# A nanobody against the helices of an antitoxin

A valine sits among aspartates and glutamates on one helix of the target, an antitoxin, making a hydrophobic spot on an acidic surface.

Target sequence: MSSNLPLAVDIADTVARAKEKHSPVDVHAKAKELHEAYPDADATHSDIAEVLLDETKDAGVQEGDGRPGRK

Starting nanobody: QVQLQESGGGLVQAGGSLRLSCAASGRTLSSYIIGWFRQAPGKEREFVATVLRSPRLTVYADFVKGRFTLSRDNAKNMVYLQMNSLKPEDTAVYYCGALKDAPGLTDYEYYDYWGQGTQVTVSS

The two are predicted to dock like this:
Amino acid sequence: MSSNLPLAVDIADTVARAKEKHSPVDVHAKAKELHEAYPDADATHSDIAEVLLDETKDAGVQEGDGRPGRK
Amino acid sequence: QVQLQESGGGLVQAGGSLRLSCAASGRTLSSYIIGWFRQAPGKEREFVATVLRSPRLTVYADFVKGRFTLSRDNAKNMVYLQMNSLKPEDTAVYYCGALKDAPGLTDYEYYDYWGQGTQVTVSS
């Protein structure tokens, strides 16, 4: 399997859980976590963040951007 | 319901190239994870490649070894599998499948929708 498989699985799982629970995804925090967890994947932190943004948008999941003021 | 149709299969000599297409109708592909699988006679459907809803992250089976490239064009509602350096062992019926949610990116039993398949035959 590609070295990207564990990362891709975790991204898809993250978005699916967020959709099921109607909870937002903090894209920047999650991208950092995933980048650190999968050092063998062929993806930078920025790549992972962009994938998470696309996946949450297309799955209808609200994204969190970490800005102050969210309640 | 999404409807999928593969095309682009055929007979090619070893070392040759083919580009497979997966066209969708009924719904947009942008809502689905798209995977390519293949099935040789007497074998189970085998994972080849998958792309998340984002075109930036693709996953390939180990036997691909950089020979195949998966891409998606959401504006045209198409997914493509460019197959280069084809070998006789790549001979199979190739299927595109659509998956709504994880898990199971590489497990054909999790995929919700399938095309009818396109035959790829690689002669020595």

All structures and binding outcomes here were predictions from modeled interfaces, not measurements. Residues are numbered sequentially along each chain, not by an antibody scheme. Each design was made from the current lead and compared with it. The starting nanobody, the first lead, could not be placed reliably on the target, so the contacts of its residues were unknown.

## The CDR2 and CDR3 loops

The first design made D101->N in the binder's CDR3, removing a charge while keeping the shape. Predicted association with the target was on par with the current lead, which stayed. The binding mode remained uncertain.

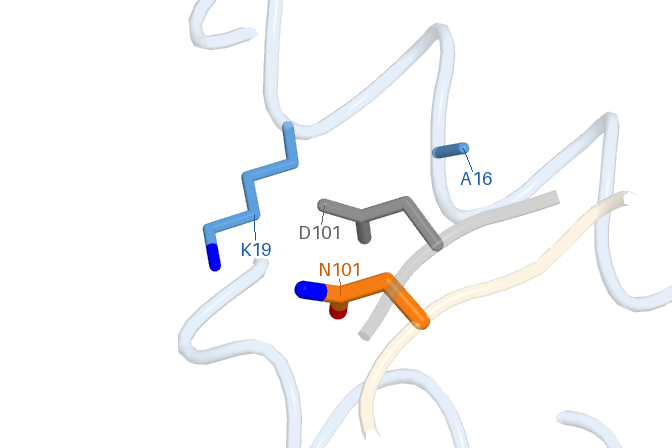
D101->N near target A16 and K19, with the old side chain gray, the new one orange and target residues blue. Here and below, any dashes link polar atoms that lie close in one sampled model; the text goes by what most predictions agree on, which may be fewer bonds.

V59->Y exchanged a compact CDR2 side chain for an aromatic ring. The complex was predicted to form less readily. Crowding was possible, but there were no dependable contacts to confirm it.

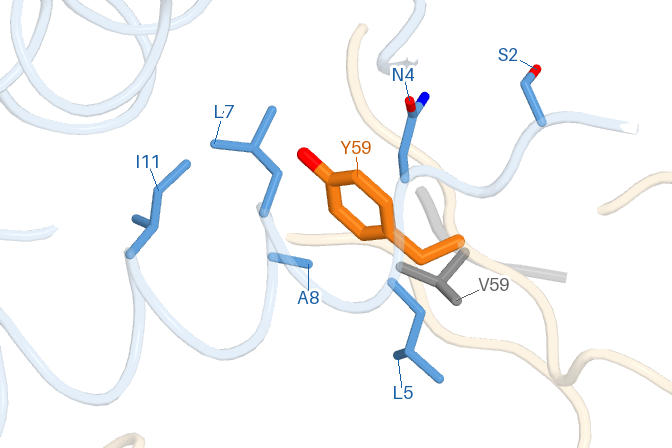
V59->Y with target N4, L5, L7 and A8.

P55->V/L105->H replaced a rigid CDR2 proline and a hydrophobic CDR3 leucine. The pair brought a decline in predicted binding. The placement stayed unresolved, and neither mutation could be singled out.

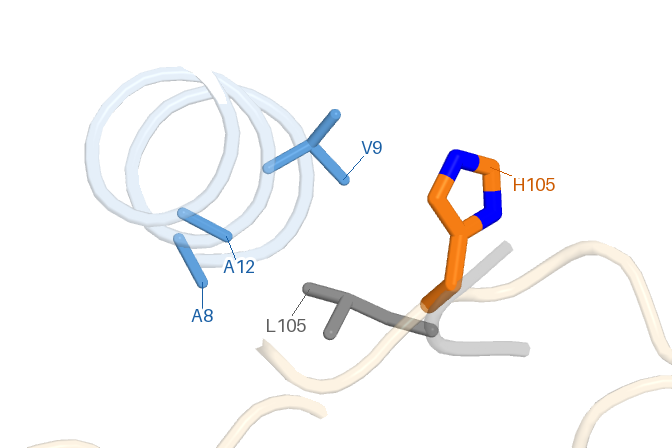
L105->H with target A8, V9 and A12.

D101->T put a branched, neutral side chain in place of the CDR3 aspartate. Computed stability was about unchanged, and the lead was kept. As with asparagine, losing this charge seemed to matter little in a binder without a settled position.

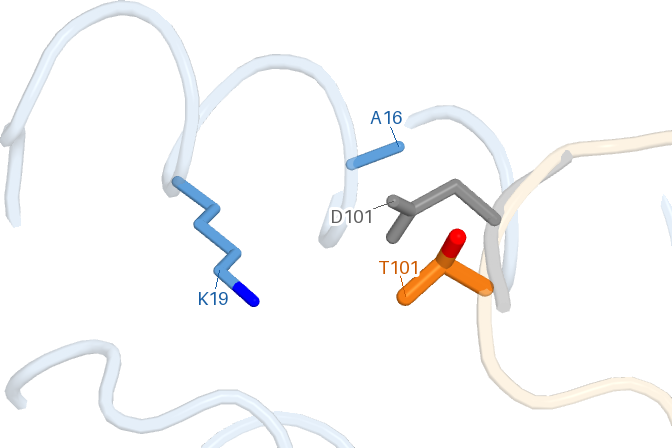
D101->T with target A16 and K19.

L52->R swapped a CDR2 leucine for a long, positive side chain. Per the model, it probably impaired recognition. No clear pose emerged, but adding positive charge against an acidic target evidently did not guarantee a gain.

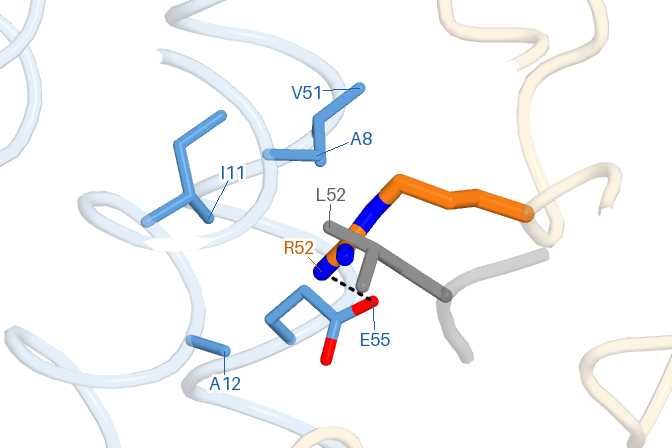
L52->R with target A8, I11, V51 and E55.

R53->S shortened the neighboring CDR2 residue and removed its charge. Predicted association was disfavored relative to the current lead. The arginine may have been attracted to target carboxylates, though no trustworthy contacts showed this.

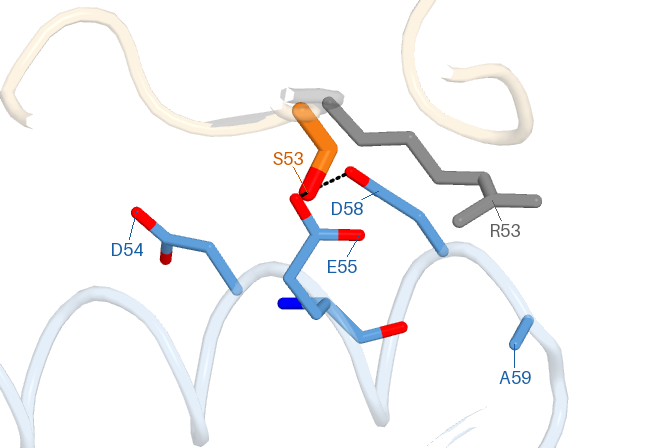
R53->S with target D54, E55 and D58.

V59->Y/L105->W placed large aromatics in both loops. The modeled complex formed less readily, again with no reliable geometry. The tyrosine had already been unfavorable alone, and the tryptophan did not rescue it.

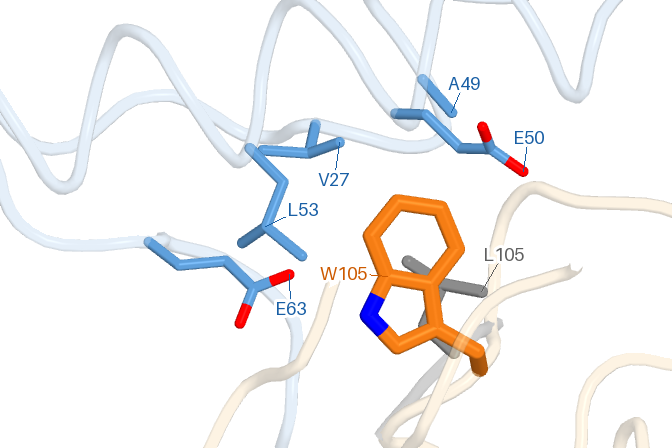
L105->W with target A49, E50 and L53, the old binder laid onto the new pose.

## CDR2 and its neighboring loops

S54->N replaced a small CDR2 hydroxyl with a larger amide. Predicted binding declined. Space may have been limited here, although the uncertain pose left that a guess.

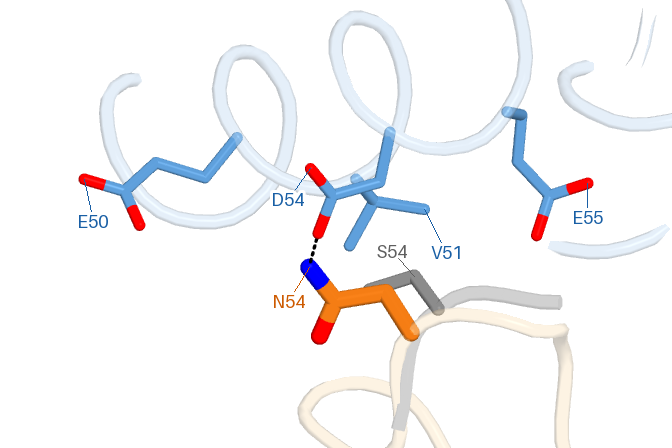
S54->N with target E50, V51, D54 and E55.

I33->T/S54->N combined that asparagine with a smaller, polar residue in CDR1. This destabilized the modeled complex relative to the current lead. No contacts could be assigned, and the asparagine alone might have accounted for the decline.

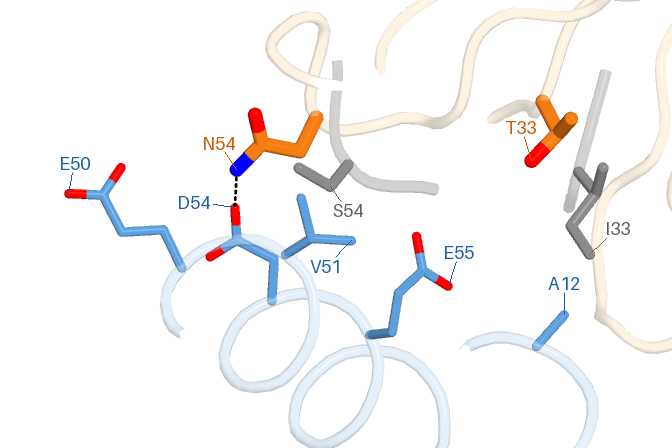
I33->T/S54->N with target A12, E50, V51 and E55.

L52->H/A102->N made one residue in CDR2 and one in CDR3 more polar. The model indicated that recognition probably suffered. The binder's position stayed unclear, and the effects could not be separated.

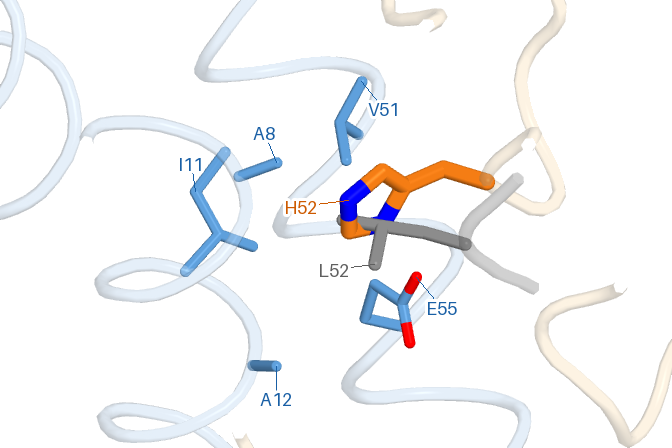
L52->H with target A8, I11, V51 and E55.

S54->D/R56->N added a negative charge to CDR2 and removed a positive one. Association was predicted to be less favorable than for the current lead. No dependable pose appeared, but a more negative loop would plausibly suit an acidic target poorly.

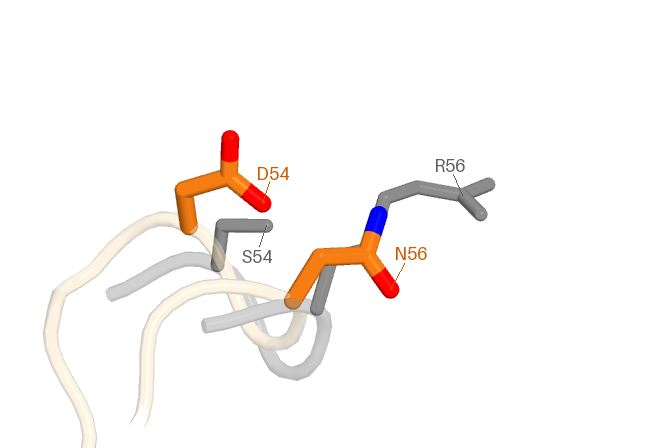
S54->D/R56->N, with the old binder laid onto the new pose and no target residue close enough to draw.

L52->F/S54->G exchanged the CDR2 leucine for an aromatic ring and stripped the serine of its side chain, both at positions with unknown partners. The complex was predicted to form more readily, and this design became the current lead.

The binder now had a defined pose. Its F52 lay against target A8, I11, V51 and E55, while its G54 only grazed target D54. The broad, nonpolar ring probably bridged the two helices better than leucine, arginine or histidine could, although the accompanying glycine prevented assigning it sole credit.

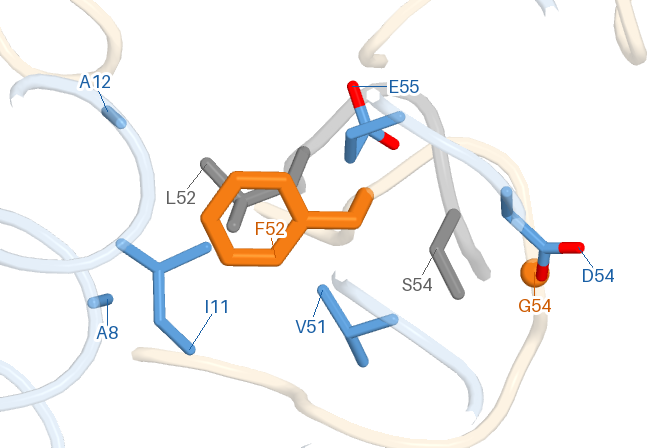
L52->F/S54->G with target A8, I11, V51, D54 and E55.

## The loops across the two helices

G54->S/P103->Q restored the serine and replaced a CDR3 proline. The glycine had brushed target D54, and the proline had made slight contact with target A12, D13 and A16. Predicted binding improved, and both mutations were carried forward.

Binder S54 hydrogen-bonded to target E50 and rested against target V51, while Q103 lightly touched target A12 and A16. The hydrogen bond offered a plausible reason, though replacing proline could also have relaxed CDR3. The pose survived without the glycine, which pointed to F52 as the likelier source of the earlier gain.

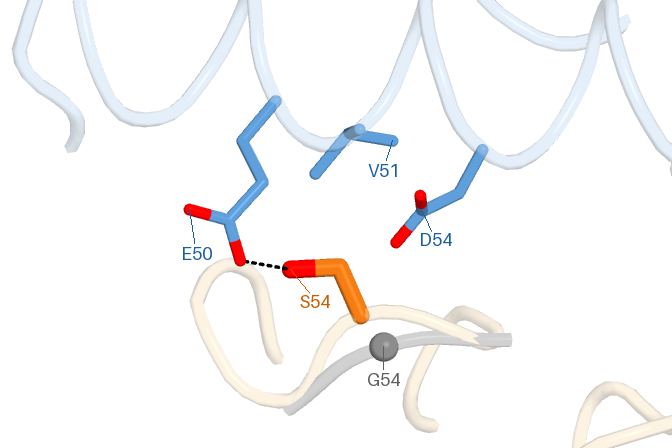
G54->S with target E50, V51 and D54.

T58->N changed a CDR2 residue whose backbone hydrogen-bonded to target N4. It destabilized the predicted complex and was dropped.

The backbone bond persisted. Binder L57 lost its packing against target V51, while binder S54 gained contact with target D54. Threonine branches at its first side-chain carbon and favors an extended backbone, so the asparagine may have supported the loop's shape less well.

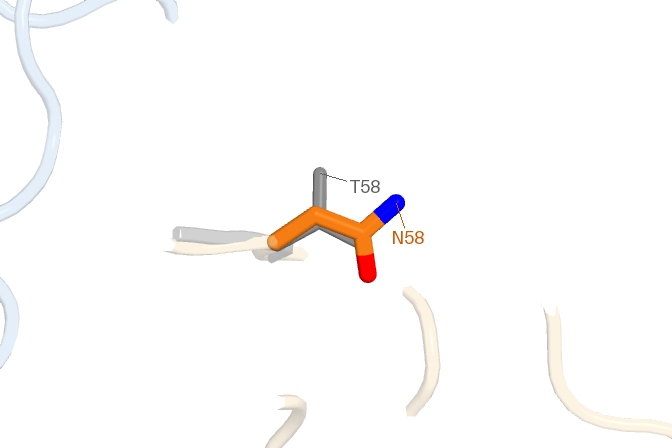
T58->N, with no target residue close enough to draw.

F52->V/V59->T altered two hydrophobic CDR2 contacts. F52 had lain against target A8, I11, V51 and E55, and V59 against target N4 and L5. Per the model, recognition was probably severely impaired, and the lead stayed.

The binder could no longer be placed reliably. Shrinking one hydrophobic residue and making another polar likely removed much of the packing, but their separate shares were unknown.

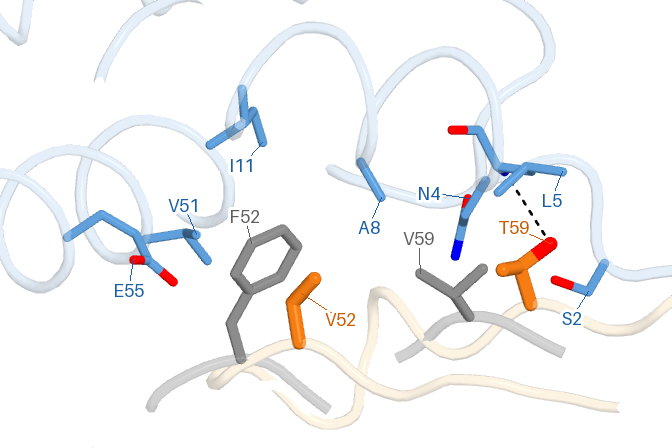
F52->V/V59->T with target N4, L5, A8, I11, V51 and E55.

## The edges of the interface

I33->L/E109->S changed a CDR1 isoleucine that pressed against target E55 and a CDR3 glutamate with no consistent target contact. Predicted association was favored over the current lead, and both mutations were kept.

Binder L33 only skimmed target E55, and S109 still had no regular partner. Elsewhere, binder K100 gained a salt bridge to target D58, and binder L57 gained contact with target A8 while losing target L7. Binder F52 lost its packing against target I11, and R53 lost a backbone hydrogen bond to target E55. Removing a negative charge may have helped near the acidic helix, or the leucine may have let the loops resettle. The mixed contact changes did not decide between these readings.

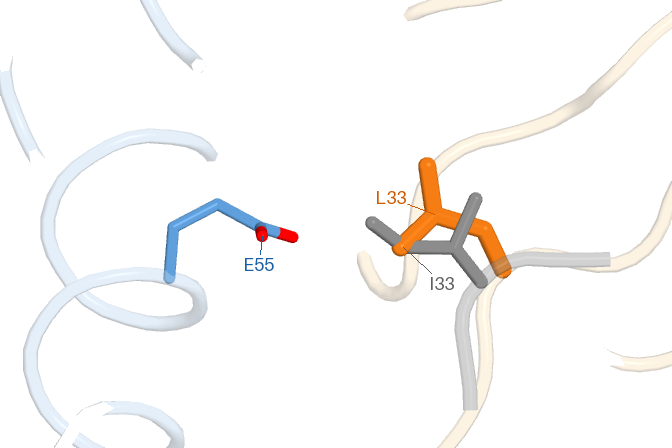
I33->L with target E55.

T58->I placed a hydrophobic side chain on the CDR2 residue whose backbone bonded to target N4. The complex was predicted to form more readily, making this the current lead.

The same backbone bond remained, and no new contact explained the gain. Isoleucine shares threonine's branching, which asparagine lacks, and its extra hydrocarbon may have steadied the binder's own structure.

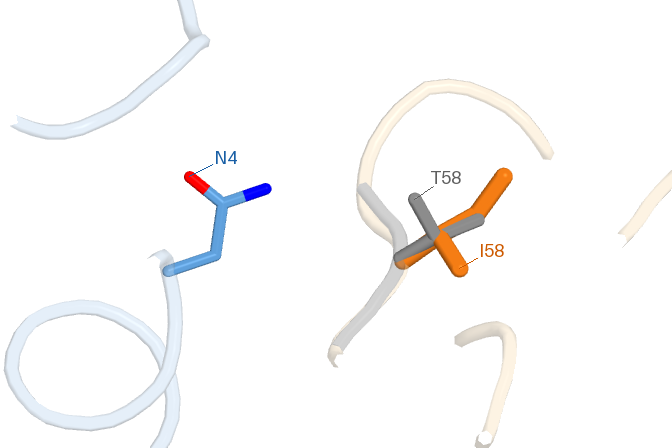
T58->I with target N4.

## What the target wants from a binder

The best design carried I33->L/L52->F/T58->I/P103->Q/E109->S. It had a confidently modeled interface and far better predicted binding than the start.

Final nanobody: QVQLQESGGGLVQAGGSLRLSCAASGRTLSSYLIGWFRQAPGKEREFVATVFRSPRLIVYADFVKGRFTLSRDNAKNMVYLQMNSLKPEDTAVYYCGALKDAQGLTDYSYYDYWGQGTQVTVSS

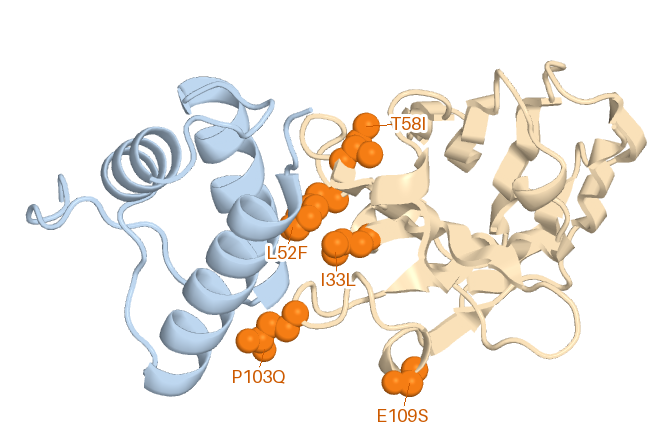
The final complex, with the target pale blue, the binder pale orange and side chains that differ from the start as orange spheres.

The predictions favored a hydrophobic center supplied by CDR2. Binder position 52 was best served by phenylalanine, lying against target A8, V51 and E55. Beside it, binder L57 covered target N4, A8 and V51, and the compact V59 met target N4 and L5. Binder position 58 bonded to target N4 through its backbone and did best with branched, nonpolar isoleucine.

Around that center, the models favored positive and small polar side chains facing the acidic helix. Binder R53 formed salt bridges with target E55 and D58, binder R56 with target D47 and E50, and binder K100 with target D58. The small binder S54 hydrogen-bonded to target E50. On the other helix, binder A102 and Q103 rested against target A12, with Q103 also reaching target A16 and hydrogen-bonding to target D13.

The predictions argued against arginine at binder position 52, serine at 53, asparagine at 54 or 58, and tyrosine at 59, though all but the change at 58 were tested before the pose was defined. Paired mutations also warned against making CDR2 more negative or cutting back its hydrophobic contacts. Overall, the models favored an aromatic ring over target V51, with positive charges reaching the carboxylates around it.